# Minibinder design review: gas vesicle protein GvpG

The target is gas vesicle protein GvpG from Streptomyces.

Target sequence: MFVGWVLRRVLAEAERLYYDPAVIQGELRSLEQELEAGRLDEAEFDRLEDALLDRLEEARRRSPAPPG

Starting binder sequence: MNREEIREAGYEYLAELYDAIAYLKVALKATKNKKLRRDLKKAIKVAKDLSKDIRREFMENGELPASVREMGRIVRGAMALYRAVMAE

Computed backbone of the complex, before any changes:
Amino acid sequence: MFVGWVLRRVLAEAERLYYDPAVIQGELRSLEQELEAGRLDEAEFDRLEDALLDRLEEARRRSPAPPG
Amino acid sequence: MNREEIREAGYEYLAELYDAIAYLKVALKATKNKKLRRDLKKAIKVAKDLSKDIRREFMENGELPASVREMGRIVRGAMALYRAVMAE
Repeated sequence: MFVGWVLRRVLAEAERLYYDPAVIQGELRSLEQELEAGRLDEAEFDRLEDALLDRLEEARRRSPAPPG
Repeated sequence: MNREEIREAGYEYLAELYDAIAYLKVALKATKNKKLRRDLKKAIKVAKDLSKDIRREFMENGELPASVREMGRIVRGAMALYRAVMAE
């Protein structure tokens, strides 16, 4: 009972962070920096970029920010 | 602007463009209209190509390329298309 409530709270917080647009944009910036540093090749960058854009798509579907 | 400030502006431009792409992809999944889906796919491709141009010129050259000056128009157009689809 108590453990189940704590676990559900932790999982809900993890999901919120996974779909936080600011978190995803930070990961995209880190990915760009890895490419610039030569630690990723372009094919790897493209795959990871597409995965992050898929996450960002779902994040914006869940929580569209007002444009203005 | 010094080179570091120009680089930071580049990341901000890319973030805006990525956001616009995300909204276009939401709209693409939300509509069954074949003409709108075609237009959305074109807009996504244009925006992705622009992101590559911005990254290459801005990160490598340390200057604001002419394609960045077009980005505002493309982002606003993308958001207008998204809003039109979602109002359907």

All structures and binding effects described here come from computation, and none has been measured.

## Lys29 to Arg

Swapping Lys29 for Arg in the binder's first helix is expected to leave affinity about the same. The lysine lies against the target's Glu57 and forms a salt bridge with it. Arginine keeps the bridge but gives up the close packing, while binder Tyr23 and Val26 make new contacts with target Arg60. The starting design remains the current lead.

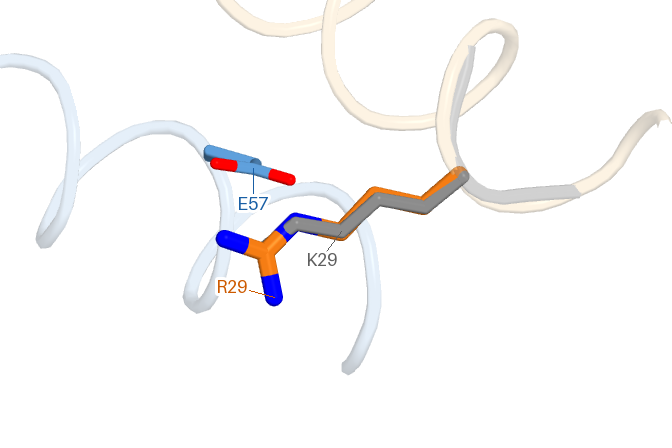
Binder Lys29 to Arg beside target Glu57, with the old side chain in gray, the new one in orange and target residues in blue. The close-ups each come from a single predicted structure, whose polar contacts are dashed; a bond that most other predictions lack is treated as absent in the text.

## Lys48 to Tyr

A large drop in affinity is expected when Lys48, in the binder's second helix, becomes Tyr. The lysine forms a salt bridge with target Asp50, which a neutral aromatic ring cannot reproduce. The variant has no reliable modelled placement on the target, so lost charge and added bulk are both only possible causes. Lys48 stays.

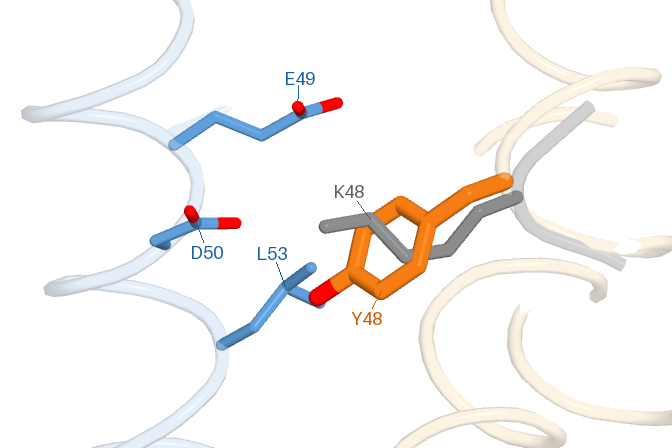
Binder Lys48 to Tyr, overlaid on the earlier design's pose, with target Glu49, Asp50 and Leu53.

## Asp19 to Trp

Replacing Asp19 with Trp in the first helix is expected to reduce affinity sharply. The short aspartate pairs with target Arg60 through a salt bridge, whereas the tryptophan variant cannot be placed with confidence. A large, uncharged ring is plausibly a poor fit for a site suited to a compact acid. The swap is dropped.

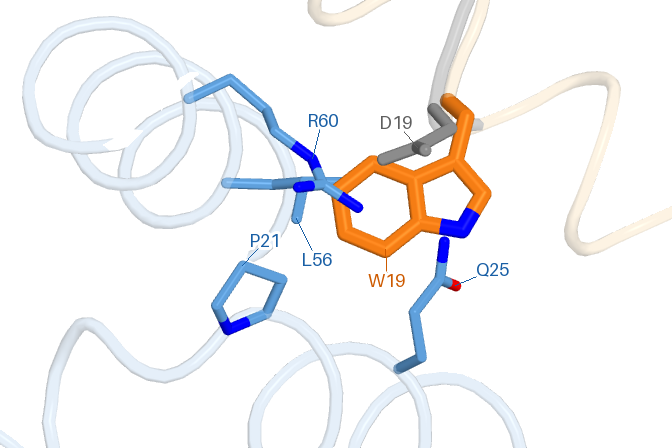
Binder Asp19 to Trp, overlaid on the earlier design's pose, with target Pro21, Gln25, Leu56 and Arg60.

## Tyr82 to Trp

The swap of Tyr82 to Trp, in the binder's third helix, is expected to enhance affinity. Tyrosine only grazes Pro64, in the loop near the target's C-terminus, while tryptophan rests against it. Proline rings pair well with aromatic faces, and the broader indole probably covers this one better.

Contacts also appear elsewhere, between binder Tyr11 and target Gln33, binder Leu14 and target Glu32, and binder Ala22 and target Arg60. Some of the benefit may therefore come from a closer fit along the first helix. This variant becomes the current lead.

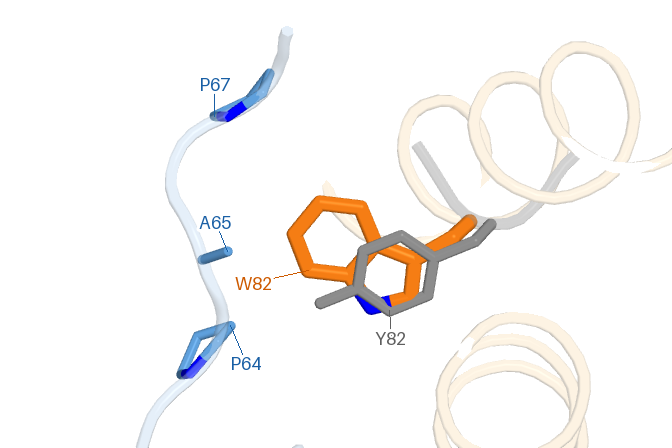
Binder Tyr82 to Trp with target Pro64, Ala65 and Pro67.

## Asp19 to Glu

Lengthening Asp19 to Glu is expected to reduce affinity greatly. Glutamate preserves the salt bridge to target Arg60, and it adds a hydrogen bond to Gln25 and packing against Leu56. Farther away, however, binder Tyr11, Leu14 and Phe58 lose their contacts with target Gln33, Glu32 and Glu36, respectively.

One reading is that the extra methylene shifts how the binder sits, so that local gains cost contacts elsewhere. Charge alone does not appear to satisfy this position, and the current lead keeps Asp19.

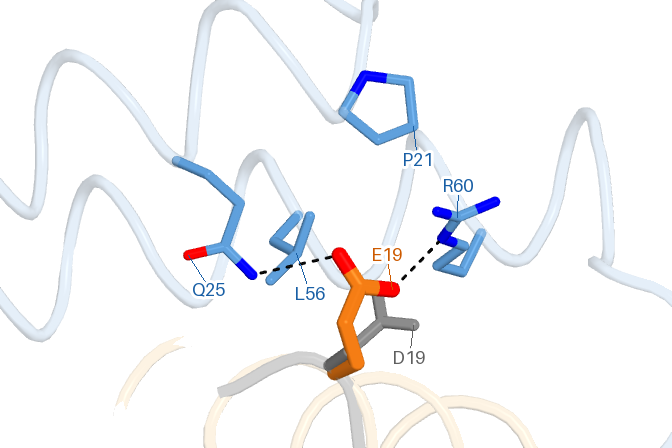
Binder Asp19 to Glu with target Pro21, Gln25, Leu56 and Arg60.

## Ala22 to Asp

With Asp in place of the binder's Ala22, expected affinity falls steeply. The alanine's methyl group, on the first helix, nestles against target Leu56 and Arg60. No dependable bound arrangement emerges for the variant. Although Arg60 might seem a partner for an acid, pressing a carboxylate against leucine probably costs both space and hydration. Ala22 is retained.

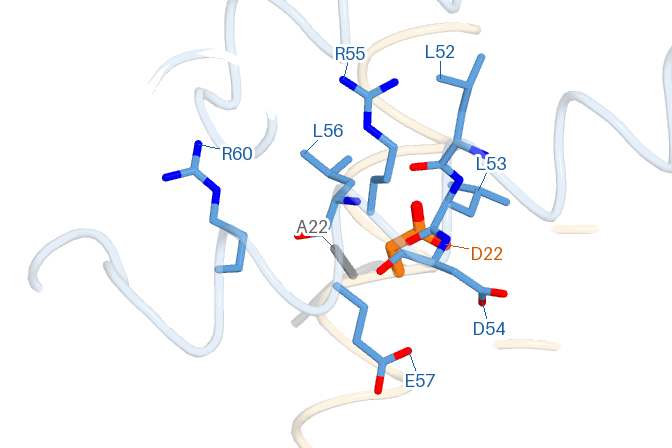
Binder Ala22 to Asp, overlaid on the earlier design's pose, with the target stretch from Leu52 to Glu57 and Arg60.

## Tyr23 to Asp

Changing Tyr23 to Asp is expected to reduce affinity by a wide margin. This first-helix tyrosine lies across target Arg60 and Pro64, and with aspartate the binder's position on the target becomes uncertain. The likely loss is the ring's broad surface, which suits both arginine and proline and which a small acid cannot supply. The current lead is unchanged.

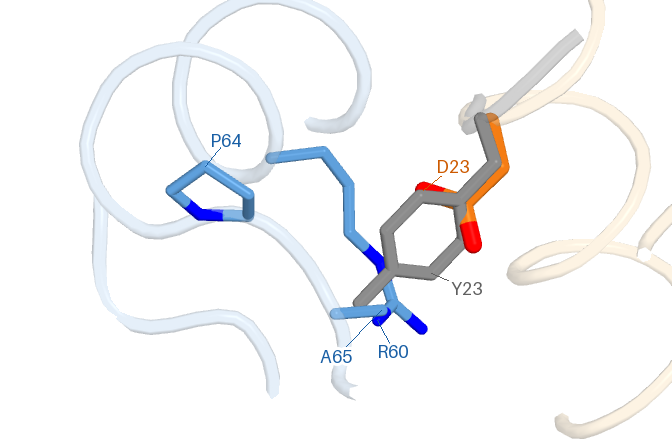
Binder Tyr23 to Asp with target Arg60, Pro64 and Ala65.

## Lys29 to Tyr

Tyr at binder position 29, in place of Lys, is expected to bring a major reduction in affinity. The ring still touches target Glu57, but the salt bridge is gone, and binder Lys25 forms one with Glu57 instead. Binder Tyr11, Leu14 and Phe58 also lose their contacts with target Gln33, Glu32 and Glu36. A rigid, neutral ring in these charged surroundings may unsettle the interface well beyond its own site. The swap is not kept.

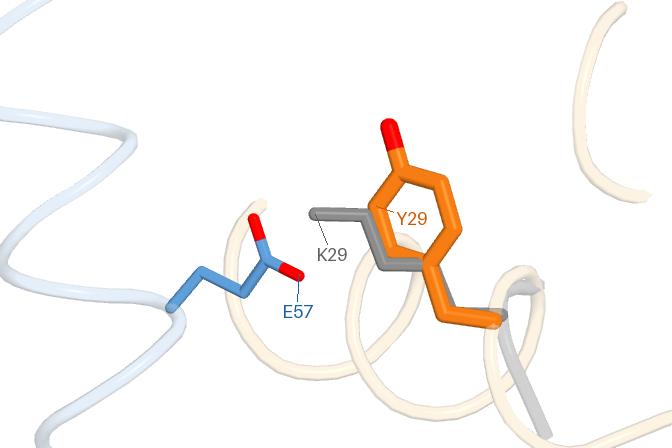
Binder Lys29 to Tyr with target Glu57.

## Arg7 to Asp

Reversing the charge at Arg7 with a swap to Asp is expected to reduce affinity severely. Arginine, near the start of the binder's first helix, forms a salt bridge with target Glu36. Aspartate makes no lasting contact with the target, and binder Met59 replaces Phe58 against Glu36. A short acid probably lacks both the reach and the charge this site calls for, so Arg7 stays.

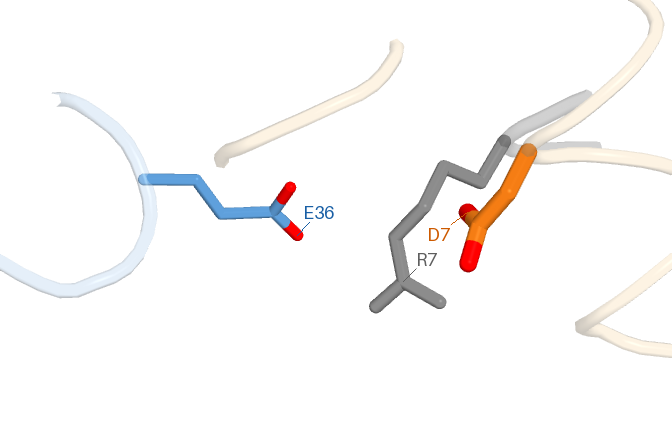
Binder Arg7 to Asp with target Glu36.

## Lys29 to Asp

Little change in affinity is expected from swapping Lys29 for Asp. The bridge to target Glu57 gives way to an unfavorable pairing of like charges, but the aspartate forms a new salt bridge with target Arg61, and the two effects may offset each other.

With an acid and a base both within reach, this position seems to accept either charge, which would explain why Arg and Asp are tolerated while Tyr is not. The current lead keeps Lys29.

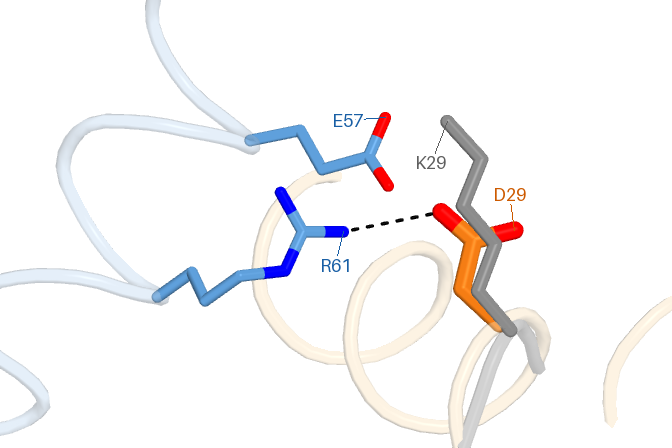
Binder Lys29 to Asp with target Glu57 and Arg61.

## Asp19 to Gln

The variant carrying Gln instead of Asp19 is expected to bind far more weakly. Glutamine is longer and has no charge for the salt bridge with target Arg60, and the modelled complex does not settle into a trustworthy arrangement. Together with the Trp and Glu variants, this suggests that the site needs aspartate's short length, probably along with its charge. Asp19 remains.

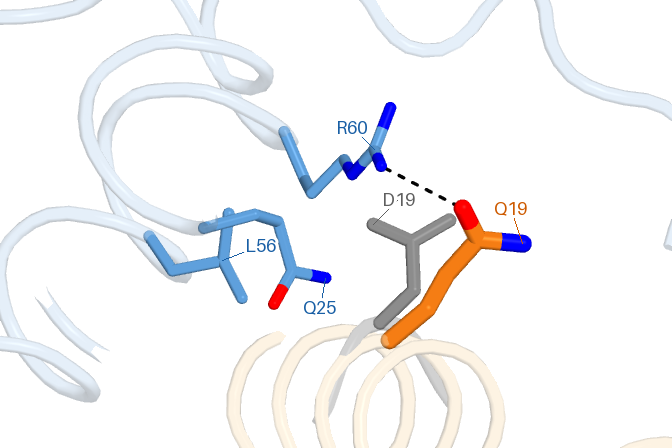
Binder Asp19 to Gln with target Gln25, Leu56 and Arg60.

## Leu14 to Lys

Putting Lys in place of Leu14, in the binder's first helix, is expected to enhance affinity. Leucine sits against target Glu32 without answering its charge. Lysine keeps that packing and adds a salt bridge, as its hydrocarbon stem and charged tip allow. The gain apparently outweighs a lost contact between binder Met59 and target Leu35. This variant, which also carries Trp82, becomes the current lead.

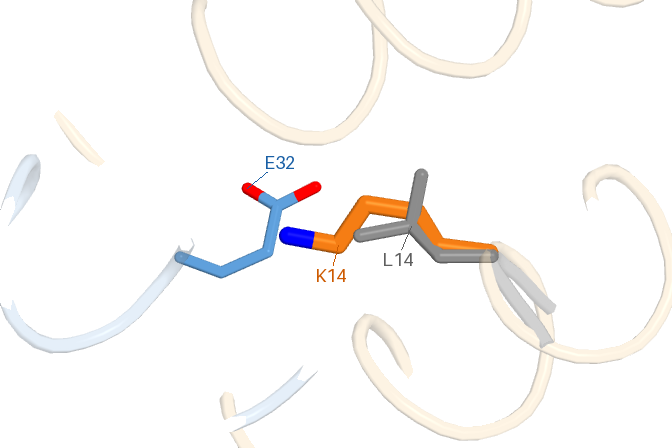
Binder Leu14 to Lys with target Glu32.

## Lys25 to Arg

Expected affinity holds roughly steady when Lys25, in the first helix, becomes Arg. Lysine bridges to target Asp54 and lies along Glu57. Arginine keeps these interactions, adds a salt bridge to Glu57 and reaches Leu53. The richer contacts bring no clear advantage, and they do not reveal why. Lys25 stays in the current lead.

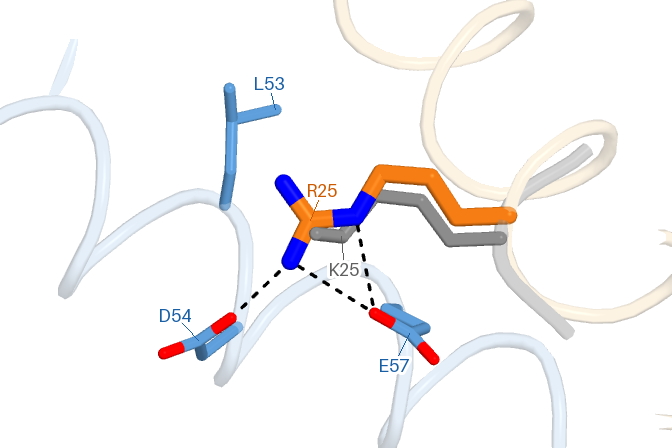
Binder Lys25 to Arg with target Leu53, Asp54 and Glu57.

## Lys25 to Leu

Swapping Lys25 for Leu is expected to have no appreciable effect on affinity. Leucine gives up the salt bridge to target Asp54 but stays against Glu57. The bridge may contribute little overall, as is common when an ion pair has to compete with water. The swap is not carried forward.

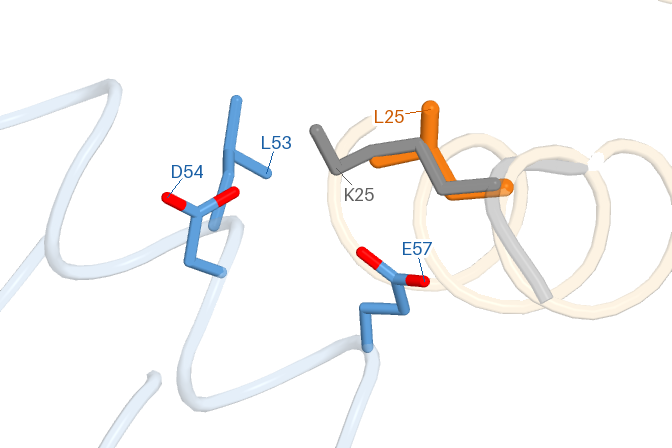
Binder Lys25 to Leu with target Leu53, Asp54 and Glu57.

## Ala15 to Glu

For Ala15 to Glu, in the first helix, the expectation is essentially unchanged affinity. The backbone hydrogen bond with target Gln25 persists, and glutamate adds packing against that residue. Around target Glu32, binder Arg55 gains a contact while binder Tyr18 loses a hydrogen bond. These changes may roughly cancel, and the current lead retains Ala15.

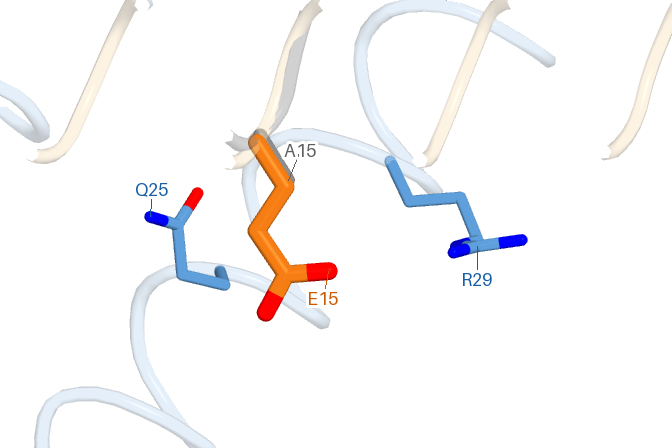
Binder Ala15 to Glu with target Gln25 and Arg29.

## Lys25 to His

Histidine in place of Lys25 is expected to neither enhance nor reduce affinity noticeably. Like leucine, it stays in touch with target Glu57 and forgoes the bridge to Asp54. Contact with Glu57 is common to every side chain tried here, which suggests that positive charge is optional. The current lead stands.

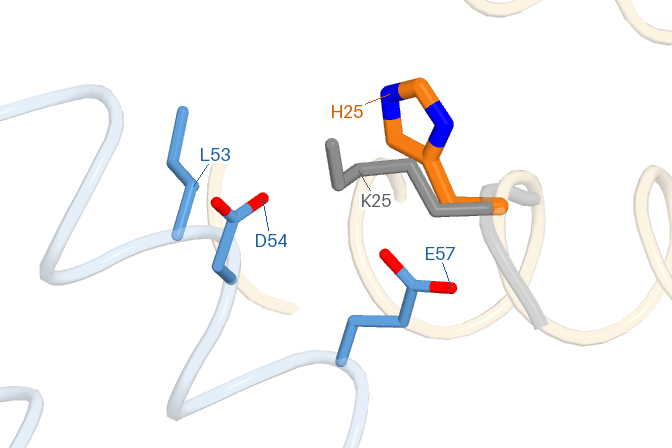
Binder Lys25 to His with target Leu53, Asp54 and Glu57.

## Glu8 to Trp

Exchanging Glu8 for Trp in the first helix is expected to yield similar affinity. Glutamate forms a salt bridge with target Arg29, whereas tryptophan leans against the same residue. Arginine can partner either an acid or an aromatic face, and the two seem to be worth about the same here. Glu8 is kept.

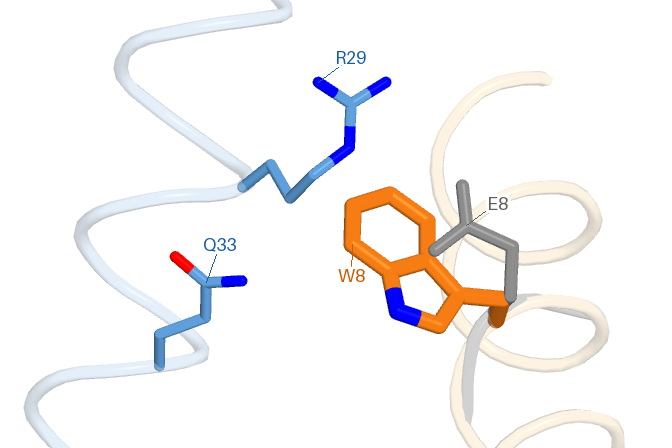
Binder Glu8 to Trp with target Arg29 and Gln33.

## Tyr23 to Phe

Trimming Tyr23 to Phe is expected to leave affinity much as it is. Phenylalanine covers target Arg60 and Pro64 just as tyrosine does. Set beside the large predicted loss with Asp, this points to the ring as the useful feature and the hydroxyl as dispensable. The current lead keeps Tyr23.

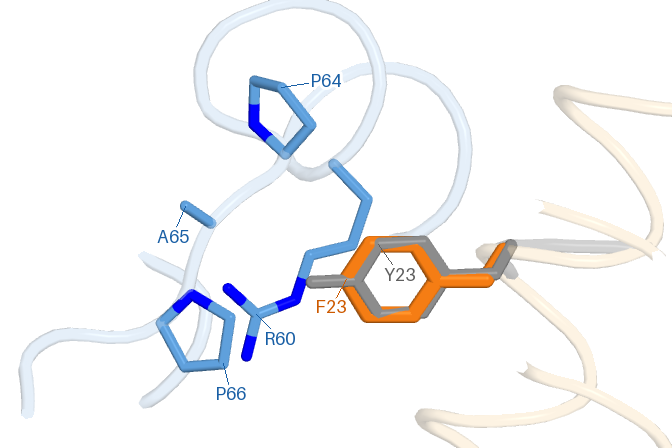
Binder Tyr23 to Phe with target Arg60, Pro64, Ala65 and Pro66.

## The design with Tyr82 to Trp and Leu14 to Lys

The best design overall carries Tyr82 to Trp and Leu14 to Lys. Its interface is modelled with confidence, and the two swaps are expected to enhance affinity greatly over the starting design.

Final binder sequence: MNREEIREAGYEYKAELYDAIAYLKVALKATKNKKLRRDLKKAIKVAKDLSKDIRREFMENGELPASVREMGRIVRGAMALWRAVMAE

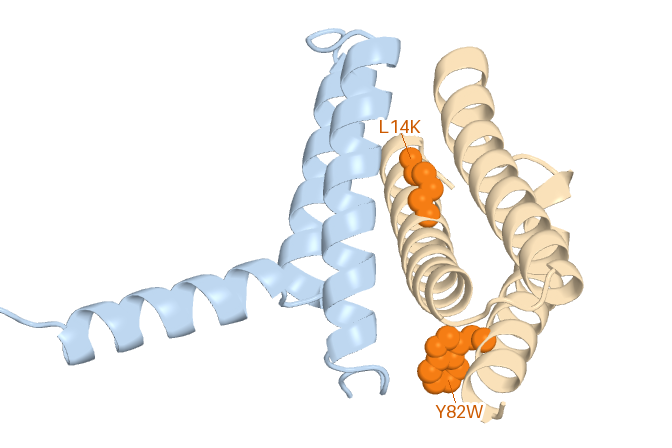
The whole final complex, with the target in pale blue, the binder in pale orange and the side chains that differ from the start as orange spheres.

## What GvpG wants from a binder

The predictions favor a binder whose first helix carries most of the interface. Target Glu36 and Glu32 are best met by long, positive side chains, here Arg7 and Lys14. Around target Leu56 and Arg60, the preference is for a short acid at binder position 19, a small nonpolar residue at 22 and an aromatic ring at 23. A broad ring at binder position 82 suits target Pro64.

Binder Tyr11, Tyr18, Val26 and Arg55 also contact the target, though no variant tests them. Positions 8, 15 and 25 tolerate the alternatives tried without a predicted gain, and position 29 accepts either charge.

The predictions argue against acids at binder positions 7, 22 and 23, longer side chains at 19, and tyrosine at 29 or 48. Extra contacts at a swapped residue do not ensure higher predicted affinity, particularly when contacts elsewhere along the interface are lost.